# Mutations in a minibinder against a Kribbella protein

The target was the cysteinyl-tRNA ligase anticodon binding domain-containing protein from Kribbella.

Target sequence: MTVPRVKVAVAFLDGKEIVLQDATSRELARERHDQLKSEAKRIPAAFRAHGYPWSDSGDPHESEFRRWVEGDPDLSPAANALLRARSKAFDQGDKGKADLRELRTDLSNLGYSVKDKDKKQYWRATT

Starting binder, the first template: MSELMTLRYPYPDGEVLLILLGVPDPEDAPEEDAADRDLLLVGRVPASEVDRVIREFIEEVRRQ

Folding the sequences together gives this model.
Amino acid sequence: MTVPRVKVAVAFLDGKEIVLQDATSRELARERHDQLKSEAKRIPAAFRAHGYPWSDSGDPHESEFRRWVEGDPDLSPAANALLRARSKAFDQGDKGKADLRELRTDLSNLGYSVKDKDKKQYWRATT
Amino acid sequence: MSELMTLRYPYPDGEVLLILLGVPDPEDAPEEDAADRDLLLVGRVPASEVDRVIREFIEEVRRQ
């Protein structure tokens, strides 16, 4: 994904993932790579040198994430259905990776950010 | 001339995570508008496409 700098409100590393957020806290990108954990100096320096706002303390919205439980009453029926579909896509391994990415985009369009950790899903409302 | 920074992280499956940061030529961009013209690419691409993706990114930066 290619974006103008003005659209990037913050960038950070979240474990082994690089994440970009816009001004409404929606994710512009989230990409996983095992080598990112060892890049804690190079990547922030590159972003700052090009004028991108970087968060050394990670996701500014980290405390807003809640673990998803099936049928969560705080989520709309559409959001619960999308998270349920993502759970099934996890069981498909490599075949489910495209679905996991597409369903993350669908959740973002409904106003939710989702992240995966240790085979669990976490969600938050975007602005 | 635009400055390009390239970071690459290969995956075992033959894809590469690319992070490309470019700025427009300072002579062509007023200070206030420079942020609108600076481009960032973050994405996975096949290793065979990396050179093409970098070339297209450079052309897009120069077009700004």

All structures and effects were computed rather than measured, each effect coming from a comparison of predicted interfaces.

## 1. L17H and D38V

Binder L17 lay against target E31, H33 and L36, while loop residue D38 formed a salt bridge with target R5. The mutations severely impaired predicted binding and were discarded. No reliable pose emerged, so contacts could not explain the loss.

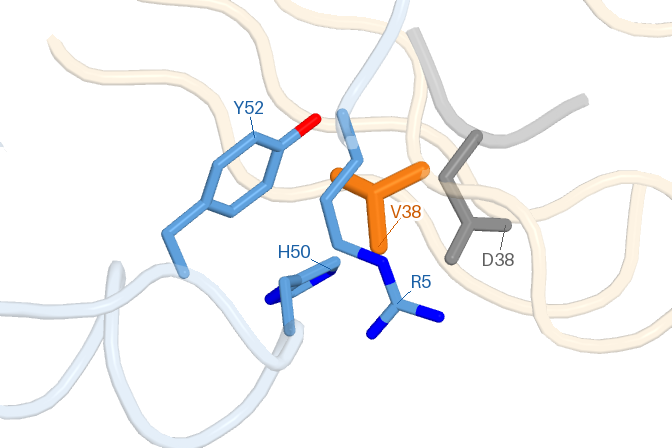
D38V overlaid on the template's pose, with the old side chain gray, the new one orange and target R5, H50 and Y52 blue. Here and below, any dashes link polar atoms that lie close in one sampled model; the discussion ignores those that don't recur across predictions.

## 2. M5E and A35V

Binder M5, in strand 1, touched target A46 and H50, and A35 shared a backbone hydrogen bond with target V6. The variant was dropped, being predicted to bind worse. E5 added a hydrogen bond to target H50, but V35 lost steady contact. Binder Y9 and P10 also lost backbone bonds to target H33, and these losses may have outweighed the gain.

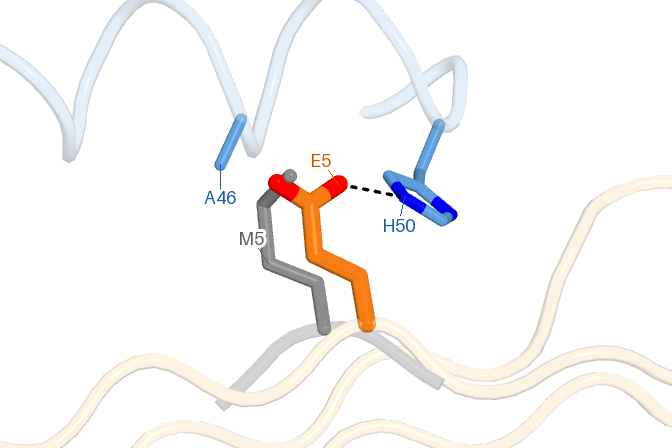
M5E beside target A46 and H50.

## 3. L7T and R44E

Binder L7 rested on target R42, and R44, in strand 3, sat near the like-charged target R101. Modelled binding was greatly diminished. The binder could not be placed reliably, leaving the cause unclear despite the seemingly attractive charge reversal.

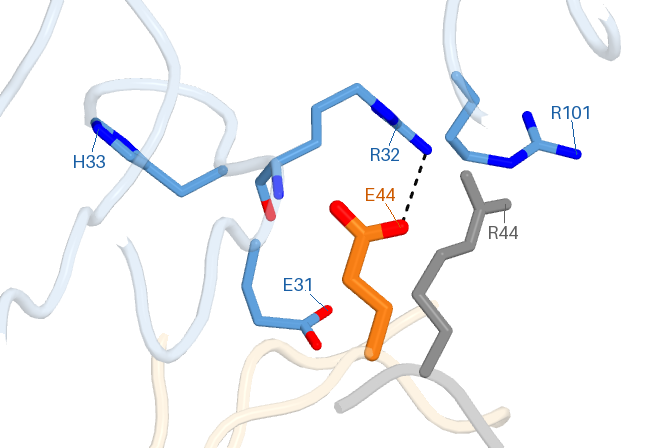
R44E with target E31, R32, H33 and R101.

## 4. M5T and L40A

Binder M5 contacted target A46 and H50; L40, in strand 3, nestled among target V3, L20, F47 and Y52. The pair improved predicted binding and became the template. T5 hydrogen-bonded to target H50, while A40 gave up most of its packing but kept backbone bonds to target V3 and Y52. A small residue may ease this strand pairing, although neither mutation was tested alone.

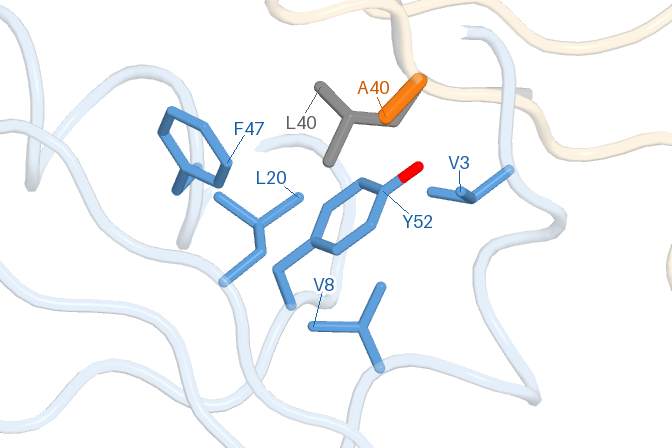
L40A among target V3, V8, L20, F47 and Y52.

## 5. L7Y and E60I

Binder L7 leaned on target R42, and helix residue E60 grazed target T2. The variant was rejected, with far weaker binding expected. Neither new residue held a steady contact, and packing against target I43 and L36 thinned. Tyrosine's hydroxyl may have been hard to accommodate.

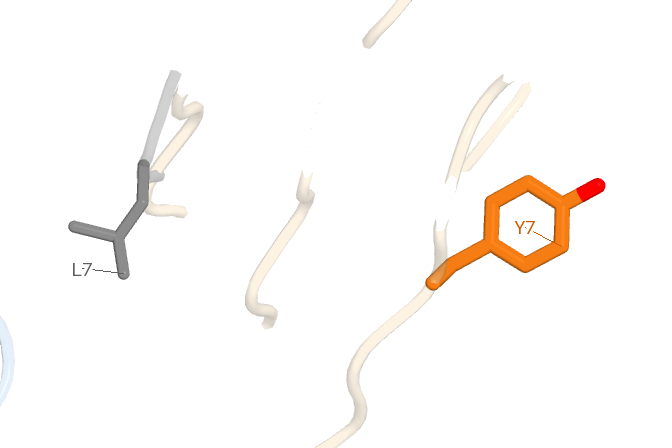
L7Y, with the template overlaid on the mutant's pose.

## 6. A40L and R44Y

Binder A40 bonded through its backbone to target V3 and Y52, and R44 lay near target R101. Computed binding fell sharply. L40 regained its hydrophobic contacts and Y44 engaged target R32, but binder Y9 and P10 lost their backbone bonds to target H33. The added packing apparently could not compensate.

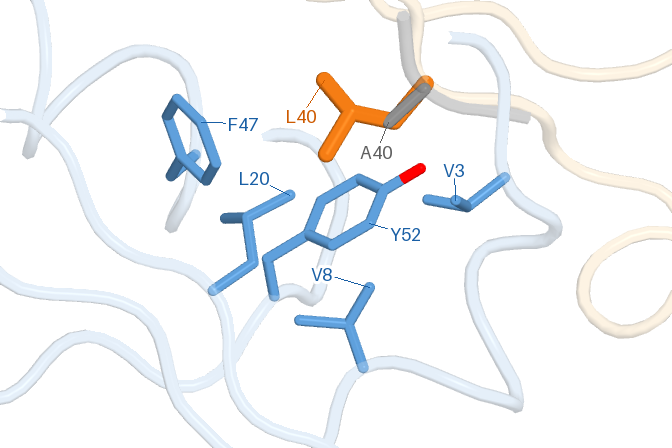
A40L among target V3, V8, L20, F47 and Y52.

## 7. I19A and R44D

Binder I19, in strand 2, touched target F47, while R44 neighboured target R101. These mutations greatly impaired predicted binding. No dependable pose was available to explain this, though alanine may have left a hydrophobic gap.

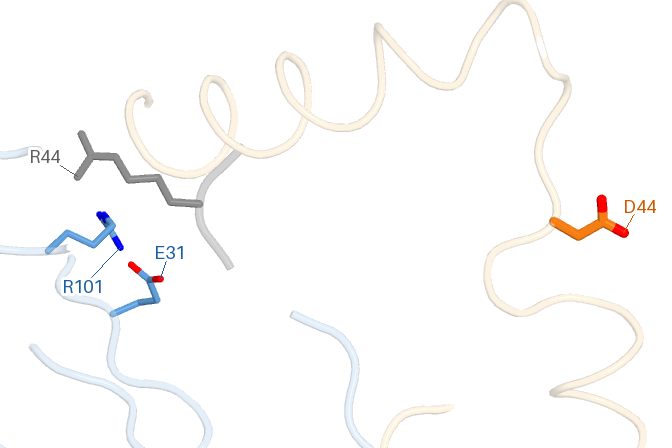
R44D overlaid on the template's pose, near target E31 and R101.

## 8. Y9F and D38S

Binder Y9 spanned target H33, Q35, L36, E39 and I43, hydrogen-bonding to H33 and E39; D38 paired with target R5. The variant was kept as the new template, being predicted to bind better. F9 touched only target Q35 and I43, and S38 retained the backbone bond to target R5. Binder L7, Y11 and I19 gained contacts with target I43, D34 and I18, respectively. The hydroxyl and this salt bridge thus seemed dispensable.

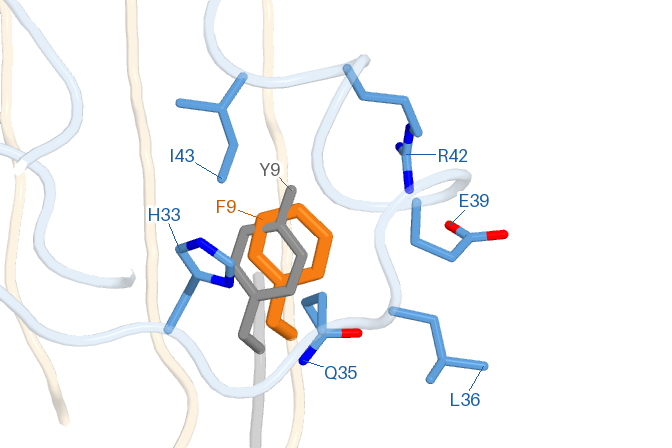
Y9F with target H33, Q35, L36, E39, R42 and I43.

## 9. T5W and F57H

Binder T5 hydrogen-bonded to target H50, and helix residue F57 covered target T2. Modelled binding was much diminished. W5 touched target H50 without the bond, H57 scarcely reached target T2, and binder I19 lost packing. Either tryptophan's bulk or histidine's polarity could have been responsible.

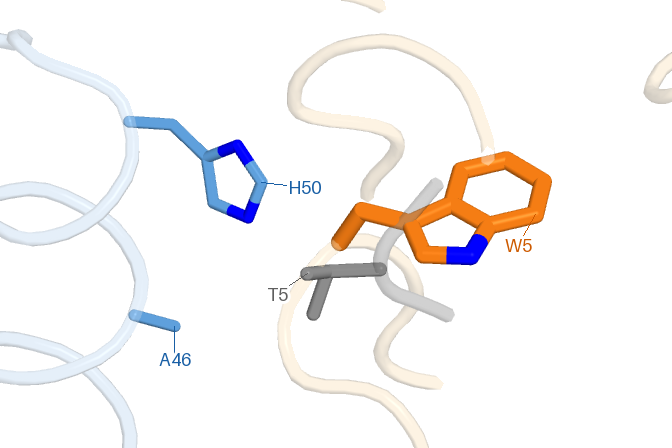
T5W beside target A46 and H50.

## 10. I19L and E60K

In this template, binder I19 contacted target I18, I43 and F47, and E60 hydrogen-bonded to target T2. The pair weakened predicted binding substantially. L19 kept only target I43, and K60 merely brushed target T2. Isoleucine's branching may fit this hydrophobic patch better, though the lost bond could also have mattered.

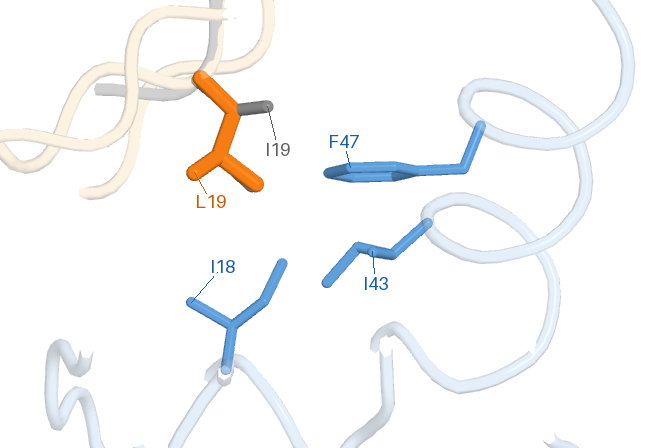
I19L with target I18, I43 and F47.

## 11. A40N and E60P

Binder A40 adjoined target V3 and Y52, while E60 bonded to target T2. The variant was dropped for far worse computed binding. N40 made side-chain hydrogen bonds to target V3 and Y52, but P60 had no steady contact. Burying an amide or placing proline in a helix plausibly cost more than those bonds returned.

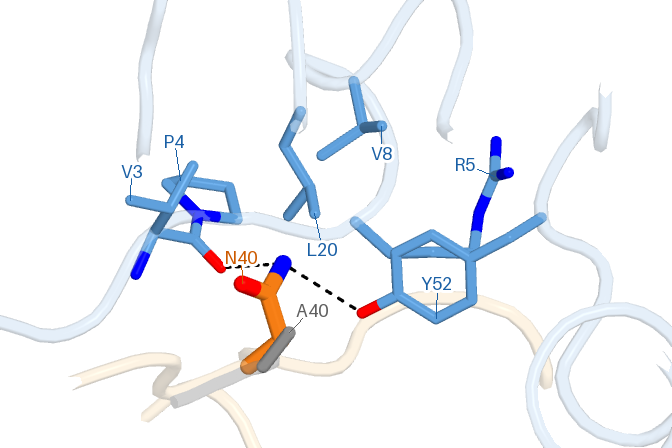
N40, from A40N, near target V3, P4, R5 and Y52.

## 12. L21H and A40M

Binder L21, in strand 2, sat against target A46, F47, H50 and Y52; A40 also touched that tyrosine. Expected binding was greatly reduced. H21 bonded to target Y52 but left A46 and F47, while M40 reached target F47 and lost its backbone bond to Y52. This patch probably preferred a nonpolar residue at binder position 21 and little bulk at 40.

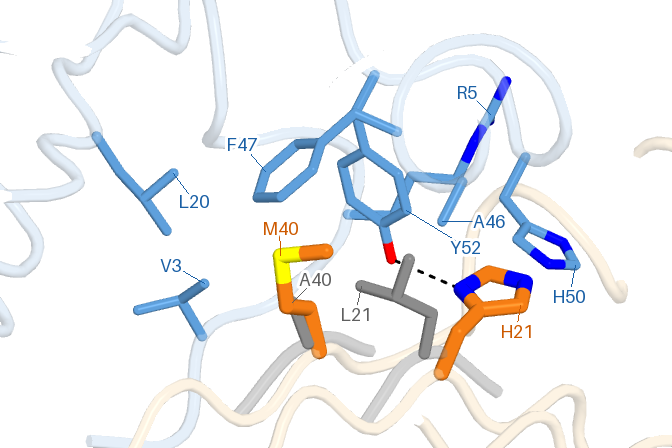
L21H and A40M near target V3, A46, F47, H50 and Y52.

## 13. E3L and A35G

Binder E3, in strand 1, touched target H50, and A35 skimmed target R5. The mutations left predicted binding about the same, so the template stood. L3 still touched target H50, suggesting that this contact needed no charge. G35 added a backbone bond to target R5 without evident benefit.

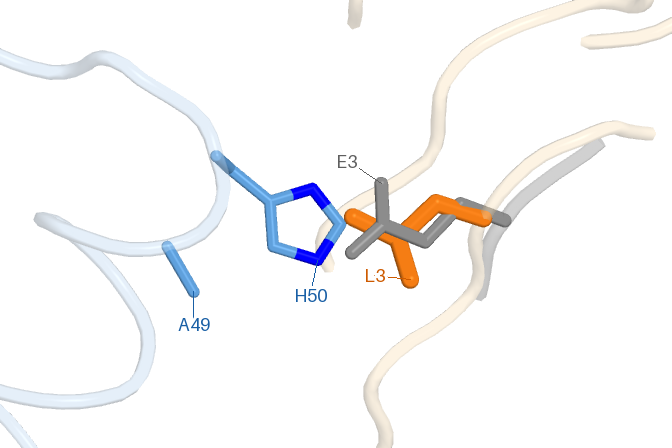
E3L beside target A49 and H50.

## 14. L7F and V42T

Binder L7 contacted target R42 and I43, and V42, in strand 3, met target E31. The variant was rejected, being modelled to bind far worse. F7 extended to target E39 and A46, and T42 added target A29 and a backbone bond to target M1. Some packing was lost elsewhere, but the contacts did not clearly explain the decline.

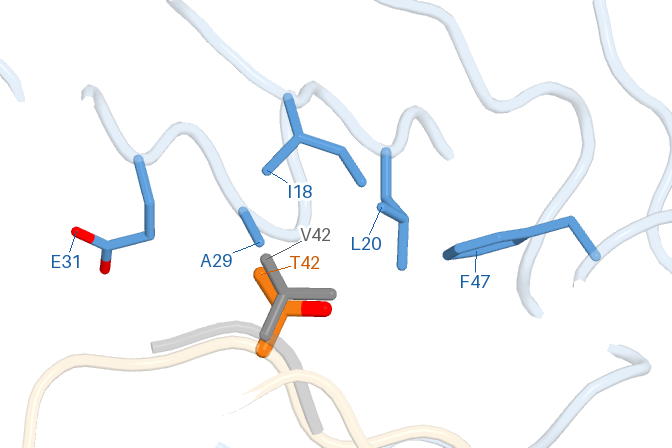
V42T with target I18, L20, A29, E31 and F47.

## 15. F9L and D36N

Binder F9 rested on target Q35 and I43, and loop residue D36 on target V6. Predicted binding dropped steeply. The pose shifted: L9 met target H33, E39 and I43, N36 made only glancing contact, and binder L7 left target R42 and I43. Losing the ring may have unseated strand 1.

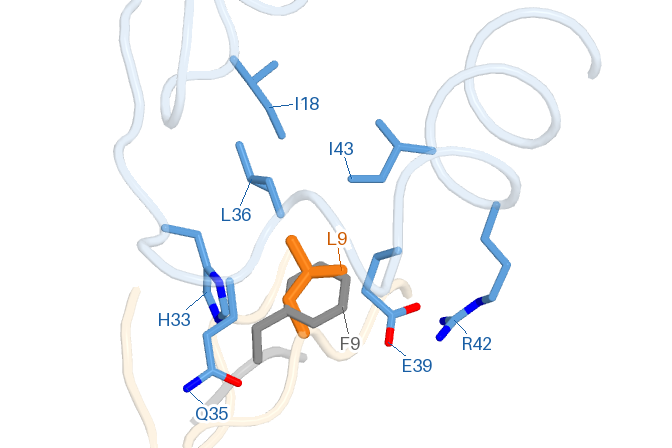
F9L near target H33, Q35, E39, R42 and I43.

## 16. L7F and A35I

Binder L7 lay on target R42 and I43, while A35 hardly reached target R5. This pair improved computed binding and became the template. F7 covered target E39, R42, I43 and A46; I35 packed against target R5 and bonded to it through the backbone. Binder F9 gained target H33 and L36. Mutant 14 showed the same strand 1 gains, so the difference likely reflected help from I35, harm from the polar T42, or both.

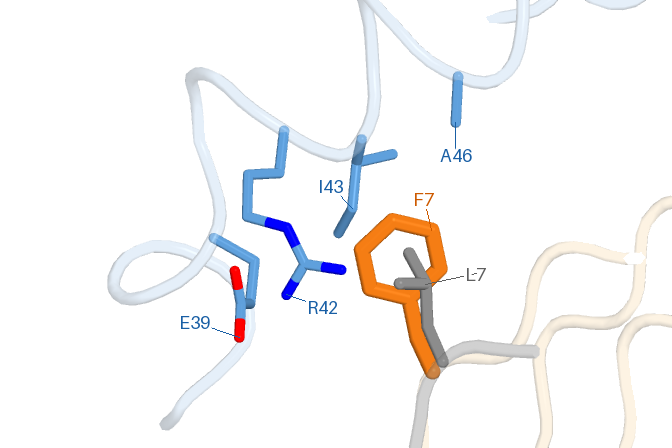
L7F with target E39, R42, I43 and A46.

## 17. F7R and L39F

Binder F7 lay along the target helix from E39 to A46, and L39, in strand 3, touched target T2 and P4. The variant was dropped, with much poorer binding predicted. F39 kept the leucine's contacts, whereas R7 traded packing for a salt bridge to target E39, close to the positive target R42. Lost packing and repulsion were the likelier causes.

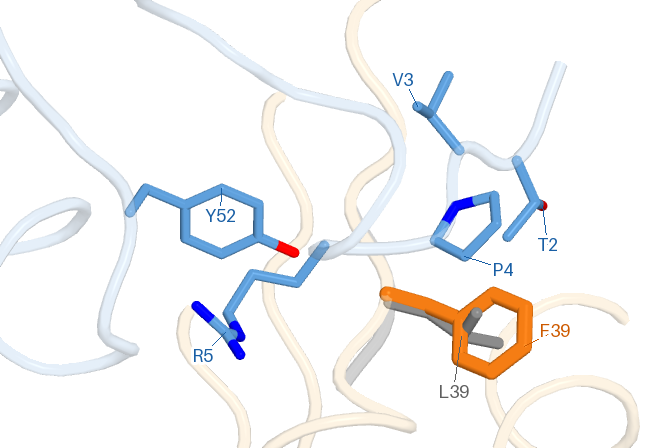
L39F with target T2, V3, P4, R5 and Y52.

## 18. F9Y and D36P

Binder F9 contacted target H33, Q35, L36, E39 and I43, and D36 now formed a salt bridge with target R5. Modelled binding was greatly diminished. Y9 lost target Q35, L36 and the backbone bond to H33. P36 gave up the salt bridge and binder I35 released target R5, suggesting that proline distorted the loop.

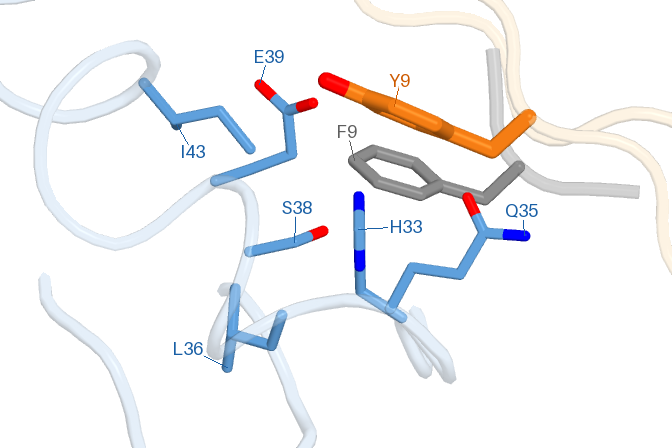
F9Y with target H33, Q35, L36, S38, E39 and I43.

## What the predictions favored

Mutant 16 was the best design, carrying M5T, L7F, Y9F, A35I, D38S and L40A. It had a confidently modelled interface and was predicted to bind far better than the starting binder.

Final sequence: MSELTTFRFPYPDGEVLLILLGVPDPEDAPEEDAIDRSLALVGRVPASEVDRVIREFIEEVRRQ

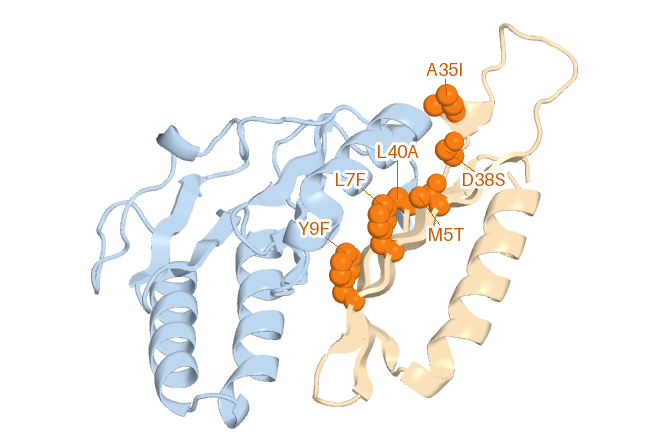
The final complex, with the target pale blue, the binder pale orange and mutated side chains as orange spheres.

Because mutations came in pairs, preferences at single positions remain inferences. In binder strand 1, the predictions favored phenylalanines at 7 and 9 over the target's H33 to A46 stretch, and threonine at 5 bonding to target H50. In strand 2, they favored hydrophobic I19 and L21 against target F47, with L17 near target H33. Strand 3 did best with a small alanine at 40, pairing with the backbone of target V3, and nonpolar valine at 42. Binder I35, D36 and S38 held target R5 through packing, a salt bridge and backbone bonds.

The predictions disfavored mutants with larger residues at binder position 40, polar or charged residues at 7, proline at 36, or replacements of R44, F57 or E60. Added side-chain hydrogen bonds or salt bridges generally did not rescue predicted binding when existing packing or backbone bonds were lost.